The target is a bacterial excinuclease ABC C subunit domain protein.

Target sequence: MYYTYVLESLASGRHYFGHTQNLEERLTRHNSGKVRSTKAFRPWRLIYYEEFATRSEAFQREQFFKTIEGRQWLKGRGIL

Starting nanobody (VHH), numbered sequentially along the chain: QVQLVETGGGLVQPGGSLRLSCTASGFAVGEPSMNWVRQAPGKGLEWLSLISSGSSEISYADSVKGRFTISRDNAKNTLYLQMNSLQPDDTAVYFCARLLTITPGRAGLGESHWGQGTQVTVSS

Folding the sequences together gives this model.
């Protein structure tokens, strides 16, 4: 299974969008400082996820969340 | 119901040591990744350390590397932070946290669980 996920920085309120096969492993990588773009804003928490059968679906959903429309979708559901 | 309770804070002189404890209930402390986070007066949250599911990975923030040691005792369902060579800049409320809890299903909100924190004060 693949997951599209949304993180929130507890230090800054910034958001991060990604996809992975393993949510806990990926959050561990963000919080352990192994992802350059998120290291400065640790700690991060997972606030939302969606499960997909394929990587392509999860990737497409991640790209959608990175658009203005995607962020409005997330905000309309109380996620952001 | 998930609960985390931190203990072991207190007043210590510069150069001193403290061991913090975090007792978990409602889940086995060894199953998820567990974190220590602190908040200094008037500052934001600072991530300090994590120990991964099954203890396969341990990681530290640069500011505490070599001075702090994270561990857990699954029999007591307790997470620890051994803090050595404490300095005034380490003064903060210290929290243990589970930063990921998910509900099974195709989509869901993530949850995090925190203790109430324990005060550590380092002053001469």
């Amino acid at each position: 299974m693949y997951y599209t996920y949304v993180l929130e920085s507890l230090a800054s309120g910034r958001h991060y969008f990604g996809h992975t096969q393993n949510l806990e492993e990926r959050l561990t990588r963000h919080n352990s400082g192994k992802v350059r773009s998120t290291k400065a804003f640790r700690p991060w928490r997972l606030i939302y996820y969606e499960e997909f059968a394929t990587r392509s679906e999860a990737f497409q959903r991640e790209q959608f969340f990175k658009t203005i429309e995607g962020r409005q979708w997330l905000k309309g559901r109380g996620i952001l | 119901q998930v609960q985390l309770v931190e203990t072991g804070g207190g007043l210590v002189q510069p150069g001193g040591s403290l061991r913090l404890s975090c007792t978990a209930s409602g889940f086995a402390v060894g199953e998820p990744s567990m974190n220590w986070v602190r908040q200094a007066p008037g500052k934001g949250l600072e991530w300090l350390s994590l120990i991964s599911s099954g203890s396969s990975e341990i990681s530290y923030a640069d500011s505490v590397k070599g001075r702090f040691t994270i561990s857990r005792d699954n029999a007591k369902n307790t997470l620890y932070l051994q803090m050595n060579s404490l300095q005034p800049d380490d003064t903060a409320v210290y929290f243990c946290a589970r930063l990921l809890t998910i509900t099974p299903g195709r989509a869901g909100l993530g949850e995090s669980h925190w203790g109430q924190g324990t005060q550590v004060t380092v002053s001469s």

All structures here are computed models, and every effect on binding is a prediction rather than a measurement.

The first design carries L109F in the nanobody's CDR3 and is predicted to be neutral. Leucine only grazes target I47, Y48, Y49 and I79, whereas phenylalanine packs against Y48 and I79. The closer fit of the aromatic ring brings no evident advantage, so the starting sequence remains the parent, the best design so far and the basis for each comparison.

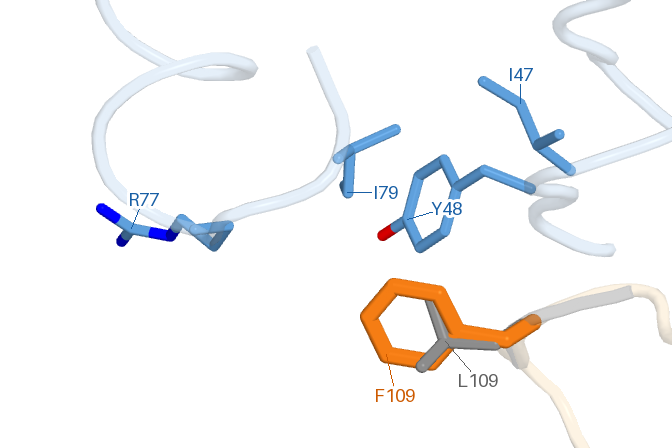
L109F beside target I47, Y48 and I79, with the old side chain in gray, the new one in orange and target residues in blue. Each close-up shows one of several predicted models, with close polar atoms joined by dashes; the description keeps to bonds found in a majority of the models.

P104A+L109V+G110Y underperforms the parent by a wide margin in silico. In the parent, binder P104 and L109 touch the target only lightly, while G110 forms a backbone hydrogen bond with target I47, in a strand. The variant cannot be placed reliably on the target, so its contacts are unknown. Tyrosine may crowd the backbone pairing and losing proline may loosen the loop, but the effects cannot be separated.

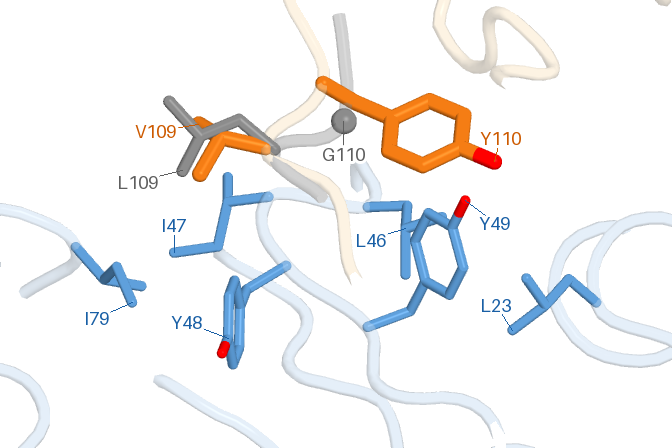
G110Y and L109V near target L46, I47, Y48 and Y49.

L100I+G108Y+G110R is predicted to be strongly deleterious. Binder L100 normally rests on a hydrophobic patch of target L23, L27 and L46, and binder G108 and G110 pair with the backbone of target Y49 and I47, respectively. No dependable model of the new complex emerges. A plausible cause is the arrival of bulky side chains where CDR3 runs close along the target strand.

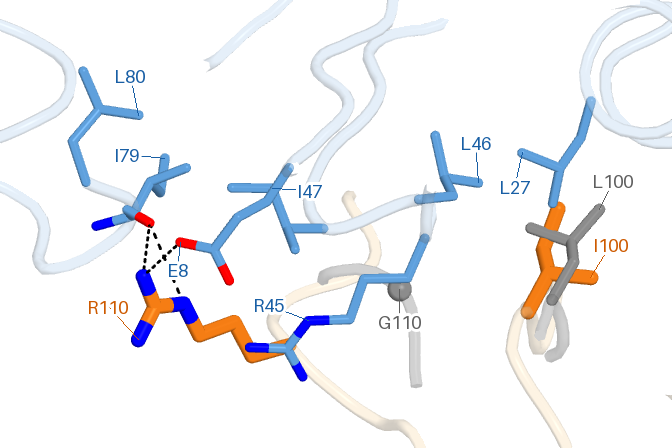
L100I and G110R with target L27, R45, L46 and I47.

The design with L99V+G105L+S112D greatly underperforms in silico. The original CDR3 residues make only glancing contacts: L99 with a surface that includes target P43 to L46, G105 with target Y49 and E51, and S112 with target R45. These do not explain so large a loss, and the variant's binding mode is uncertain.

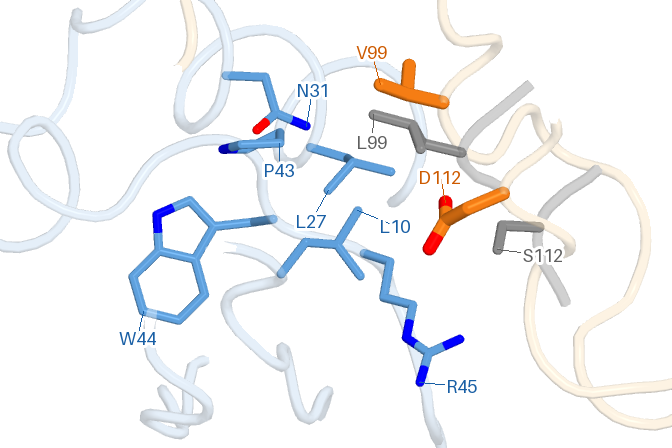
L99V and S112D near target P43, W44 and R45.

R106K is predicted to be beneficial and becomes the new parent. Arginine and lysine at this CDR3 position make the same backbone-to-backbone hydrogen bond with target E51, and both are positively charged. The contacts therefore leave the gain unexplained.

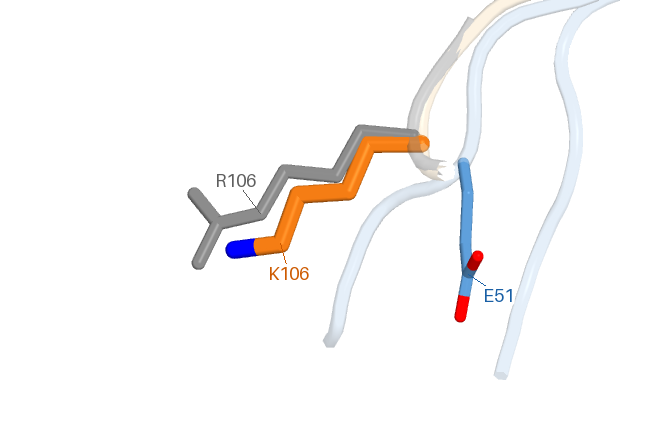
R106K beside target E51.

S112G, made on the R106K parent, is predicted to be highly deleterious. Serine and glycine alike only brush target R45, but framework W47 of the binder loses its packing against target N31 and S32. Added flexibility near the base of CDR3 may alter how the whole nanobody sits.

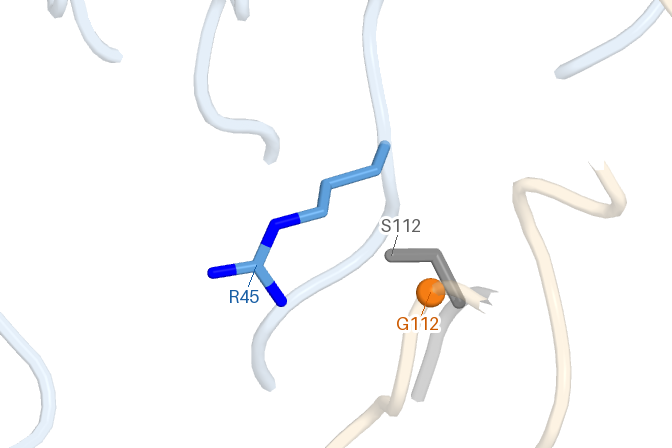
S112G next to target R45.

In CDR1, S33R underperforms severely in silico. Serine hydrogen-bonds to E24 and T28 on a target helix. Arginine keeps the backbone bond to E24 and a bond to T28, packs against both, and forms a salt bridge with E24. Elsewhere, however, binder V37 loses its packing with target P43, as does binder L50 with target N31. The long side chain may gain its local interactions at the expense of the wider fit.

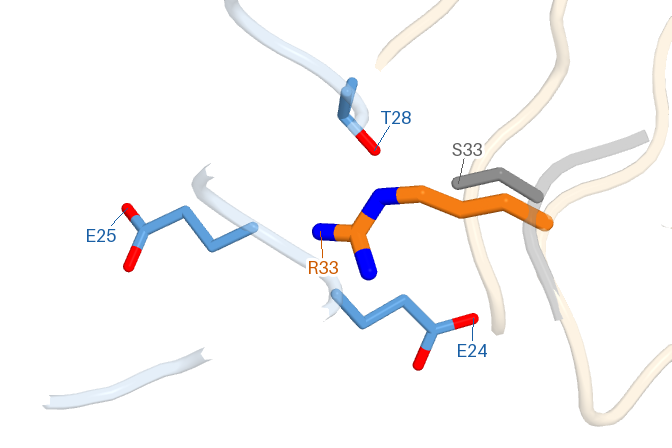
S33R with target E24, E25 and T28.

A strongly deleterious effect is predicted for T103W+G108W+L109I. In the parent, binder T103 and G108 both hydrogen-bond through their backbones to target Y49, while binder L109 is peripheral. The variant has no reliably modelled position on the target. The tryptophans may be too large for this stretch of the loop, although no single substitution can be blamed.

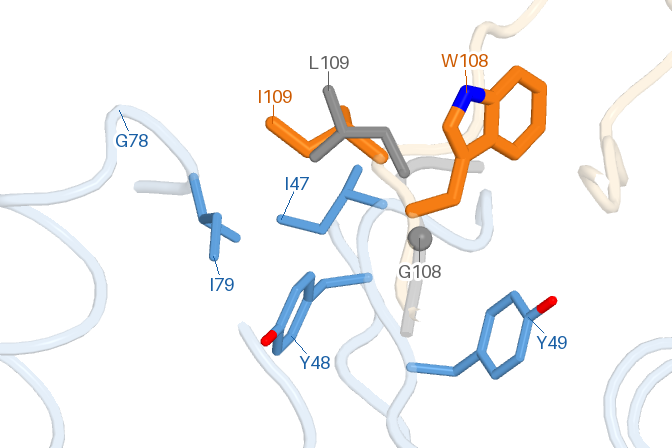
L109I and G108W near target I47, Y48, Y49 and I79.

P32H performs on a par with the parent in silico and is not retained. Proline and histidine each make only marginal contact with target E24, which suggests that this CDR1 side chain contributes little to the interface.

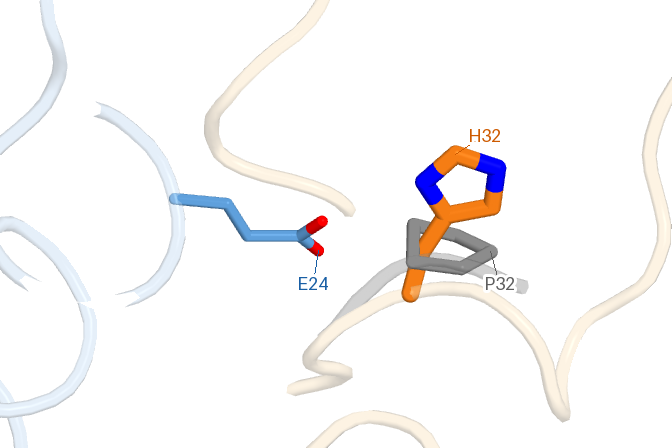
P32H beside target E24.

The CDR2 substitution L50T is predicted to be strongly deleterious. Leucine lies across T28, N31 and S32 of the target helix, whereas the shorter, more polar threonine reaches only T28. Binder E57 and S59 also lose their hydrogen bonds to target S32. New packing of binder S33 on target E24 and binder S112 on target R45 does not compensate. Leucine probably helps seat CDR2 against the end of the helix.

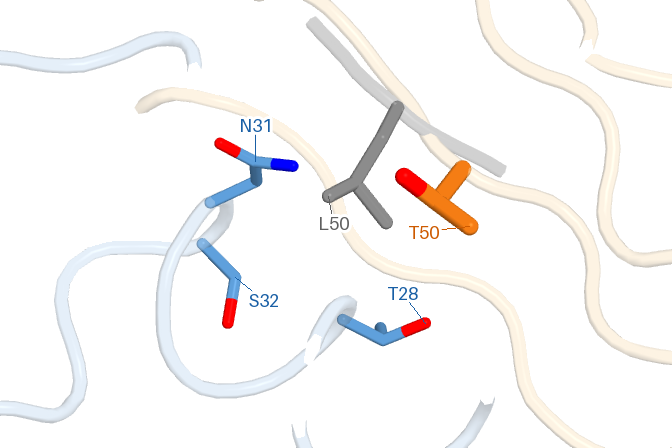
L50T against target T28, N31 and S32.

With L100H, the design underperforms the parent substantially in silico. Leucine packs against target L23, E24, L27 and L46. Histidine keeps all but the L23 contact and adds a hydrogen bond to E24, while binder S112 gains packing on target R45. The likely cost is placing a polar ring among the target's leucines, which the new hydrogen bond appears unable to repay.

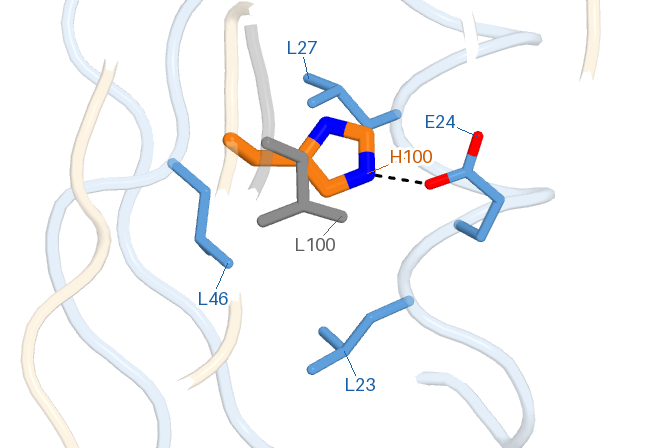
L100H among target L23, E24, L27 and L46.

G110A outperforms the parent in silico and is carried forward with R106K. Alanine preserves the backbone hydrogen bond to target I47 and adds packing against target L46 and I47. Nearby, binder L99 gains a backbone bond with target L46, and binder L99 and S112 now rest on target R45. Binder S59 loses its bond to target S32, and binder L100 its packing on target E24. The methyl group seems to fill a small space and settle CDR3 along the strand.

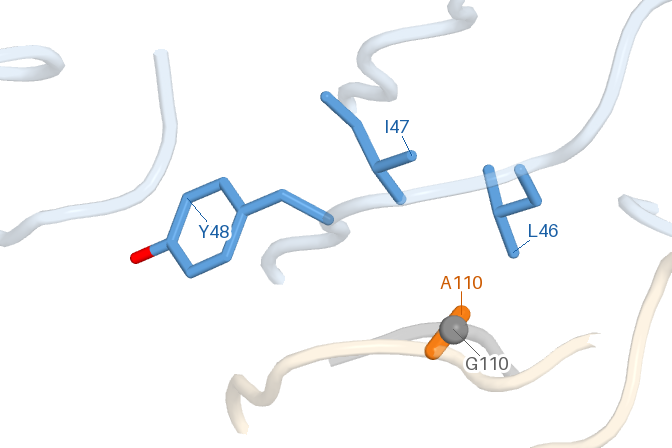
G110A alongside target L46, I47 and Y48.

On this parent, G108L is predicted to be highly deleterious. The glycine's backbone hydrogen bond to target Y49 disappears, and leucine merely skims target Y48 and Y49. Binder L99 loses its hold on target R45 and L46, and binder I102 shifts from target Y49 to L23, although contacts with target S32 and E24 return. Pairing with the strand may need the close approach or backbone geometry that glycine allows, consistent with the earlier designs containing G108Y and G108W.

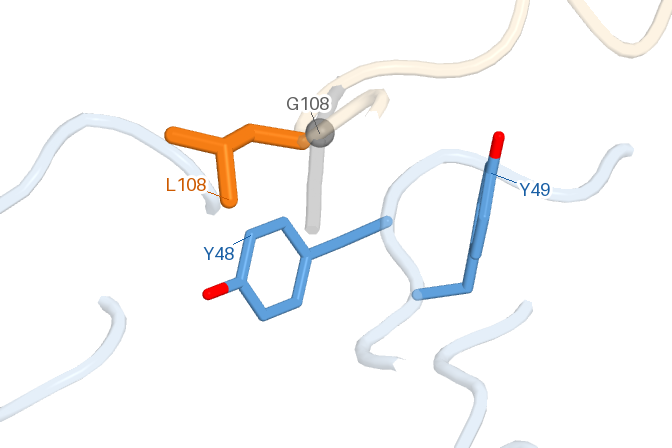
G108L beside target Y48 and Y49.

L100G is predicted to be neutral, and the parent is unchanged. Removing the side chain gives up packing on target L23, L27 and L46. Meanwhile, binder I102 picks up target L23, binder L99 meets target W44, and binder S59 regains its bond to target S32. These adjustments may offset the loss. Set against L100H, the result suggests that this patch tolerates a vacancy better than a polar ring.

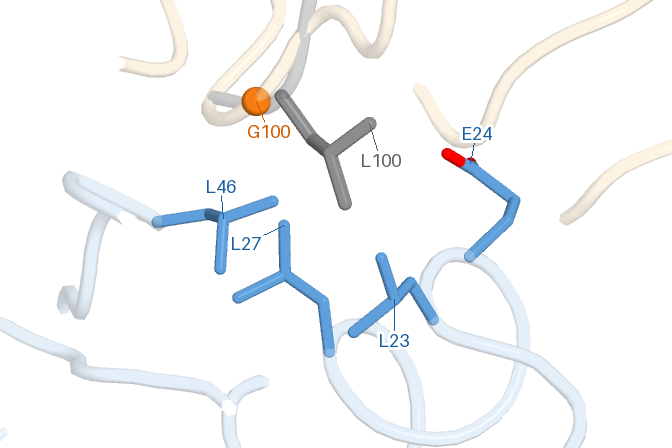
L100G with target L23, E24, L27 and L46.

S33T+L100I+A107S outperforms the parent in silico, and all three substitutions are kept. Threonine retains the serine's hydrogen bonds to target E24 and T28. Isoleucine covers target L23, L27 and L46 and also reaches E24. Serine at binder position 107 still packs on target E50 and adds a hydrogen bond to the backbone of target E51, while binder K106 loses its own bond to that residue. Binder I102 and A110 gain packing on target L23 and Y49, respectively. The benefit cannot be assigned to any one of these conservative changes, but it suggests that the earlier design containing L100I suffered from its glycine replacements.

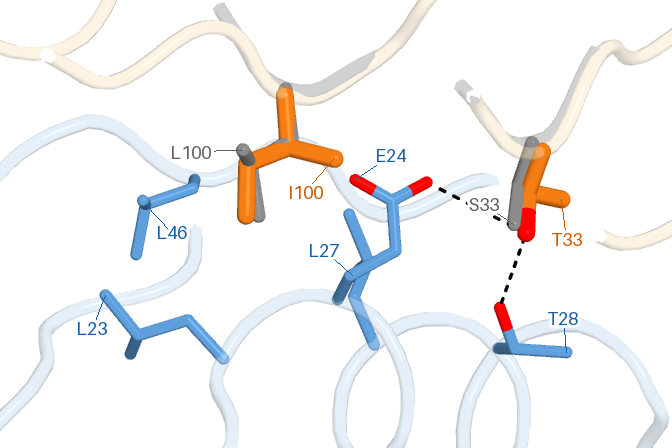
L100I and S33T near target L23, E24, L27, T28 and L46.

A110K is predicted to be strongly deleterious and is discarded. Lysine keeps the backbone bond to target I47 and the packing on target L46 and Y49, but no longer packs on I47; binder L109 gains contact with target I79. A long, charged side chain probably suits this snug, hydrophobic site poorly, in keeping with the designs that placed bulky tyrosine or arginine here.

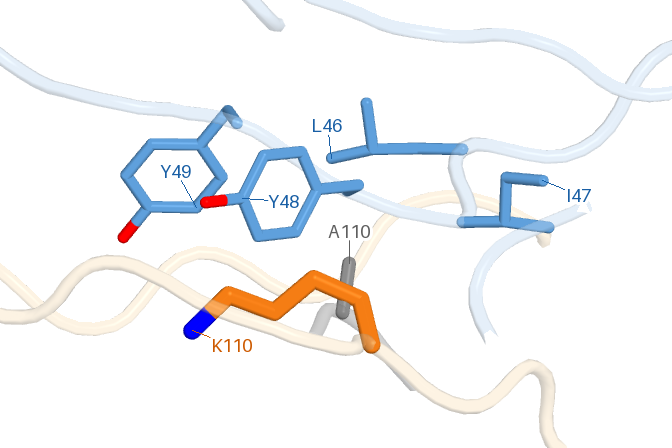
A110K with target L46, I47, Y48 and Y49.

The best design overall is S33T+L100I+R106K+A107S+G110A, which far outperforms the starting nanobody in silico and has a confidently predicted interface.

Final sequence: QVQLVETGGGLVQPGGSLRLSCTASGFAVGEPTMNWVRQAPGKGLEWLSLISSGSSEISYADSVKGRFTISRDNAKNTLYLQMNSLQPDDTAVYFCARLITITPGKSGLAESHWGQGTQVTVSS

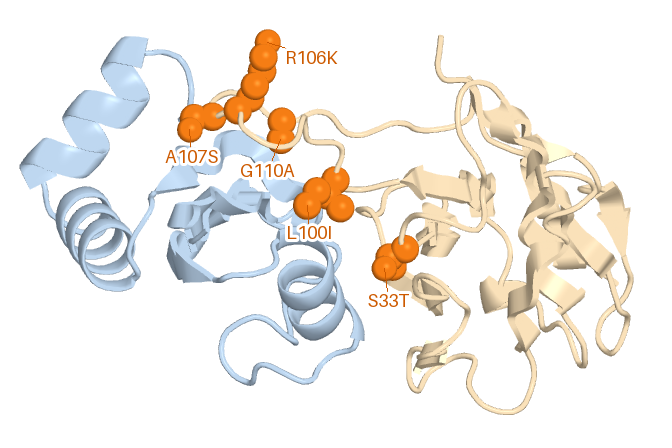
The final complex, with the target in pale blue, the binder in pale orange and side chains that differ from the start as orange spheres.

The predictions favor a binder whose CDR3 hydrogen-bonds along the target strand from L46 to E51, largely through the backbone. This works best with glycine at binder position 108, alanine at 110, a small residue at 107 and serine at 112, with lysine preferred to arginine at 106. Aliphatic residues at binder positions 100 and 102 cover the hydrophobic patch around target L23, although the side chain at 100 is dispensable.

On the target helix, the models favor a small hydroxyl residue at binder position 33 and leucine at 50, with binder E57 engaging target S32 and the nearby K34. The binder's hydrophobic framework residues V37, L45, W47 and W114 complete the interface around target L10 and P43. The predictions argue against bulky side chains at binder positions 108 and 110, arginine at 33, histidine at 100, threonine at 50 and glycine at 112. An added salt bridge or hydrogen bond is not expected to help if it disturbs the surrounding fit.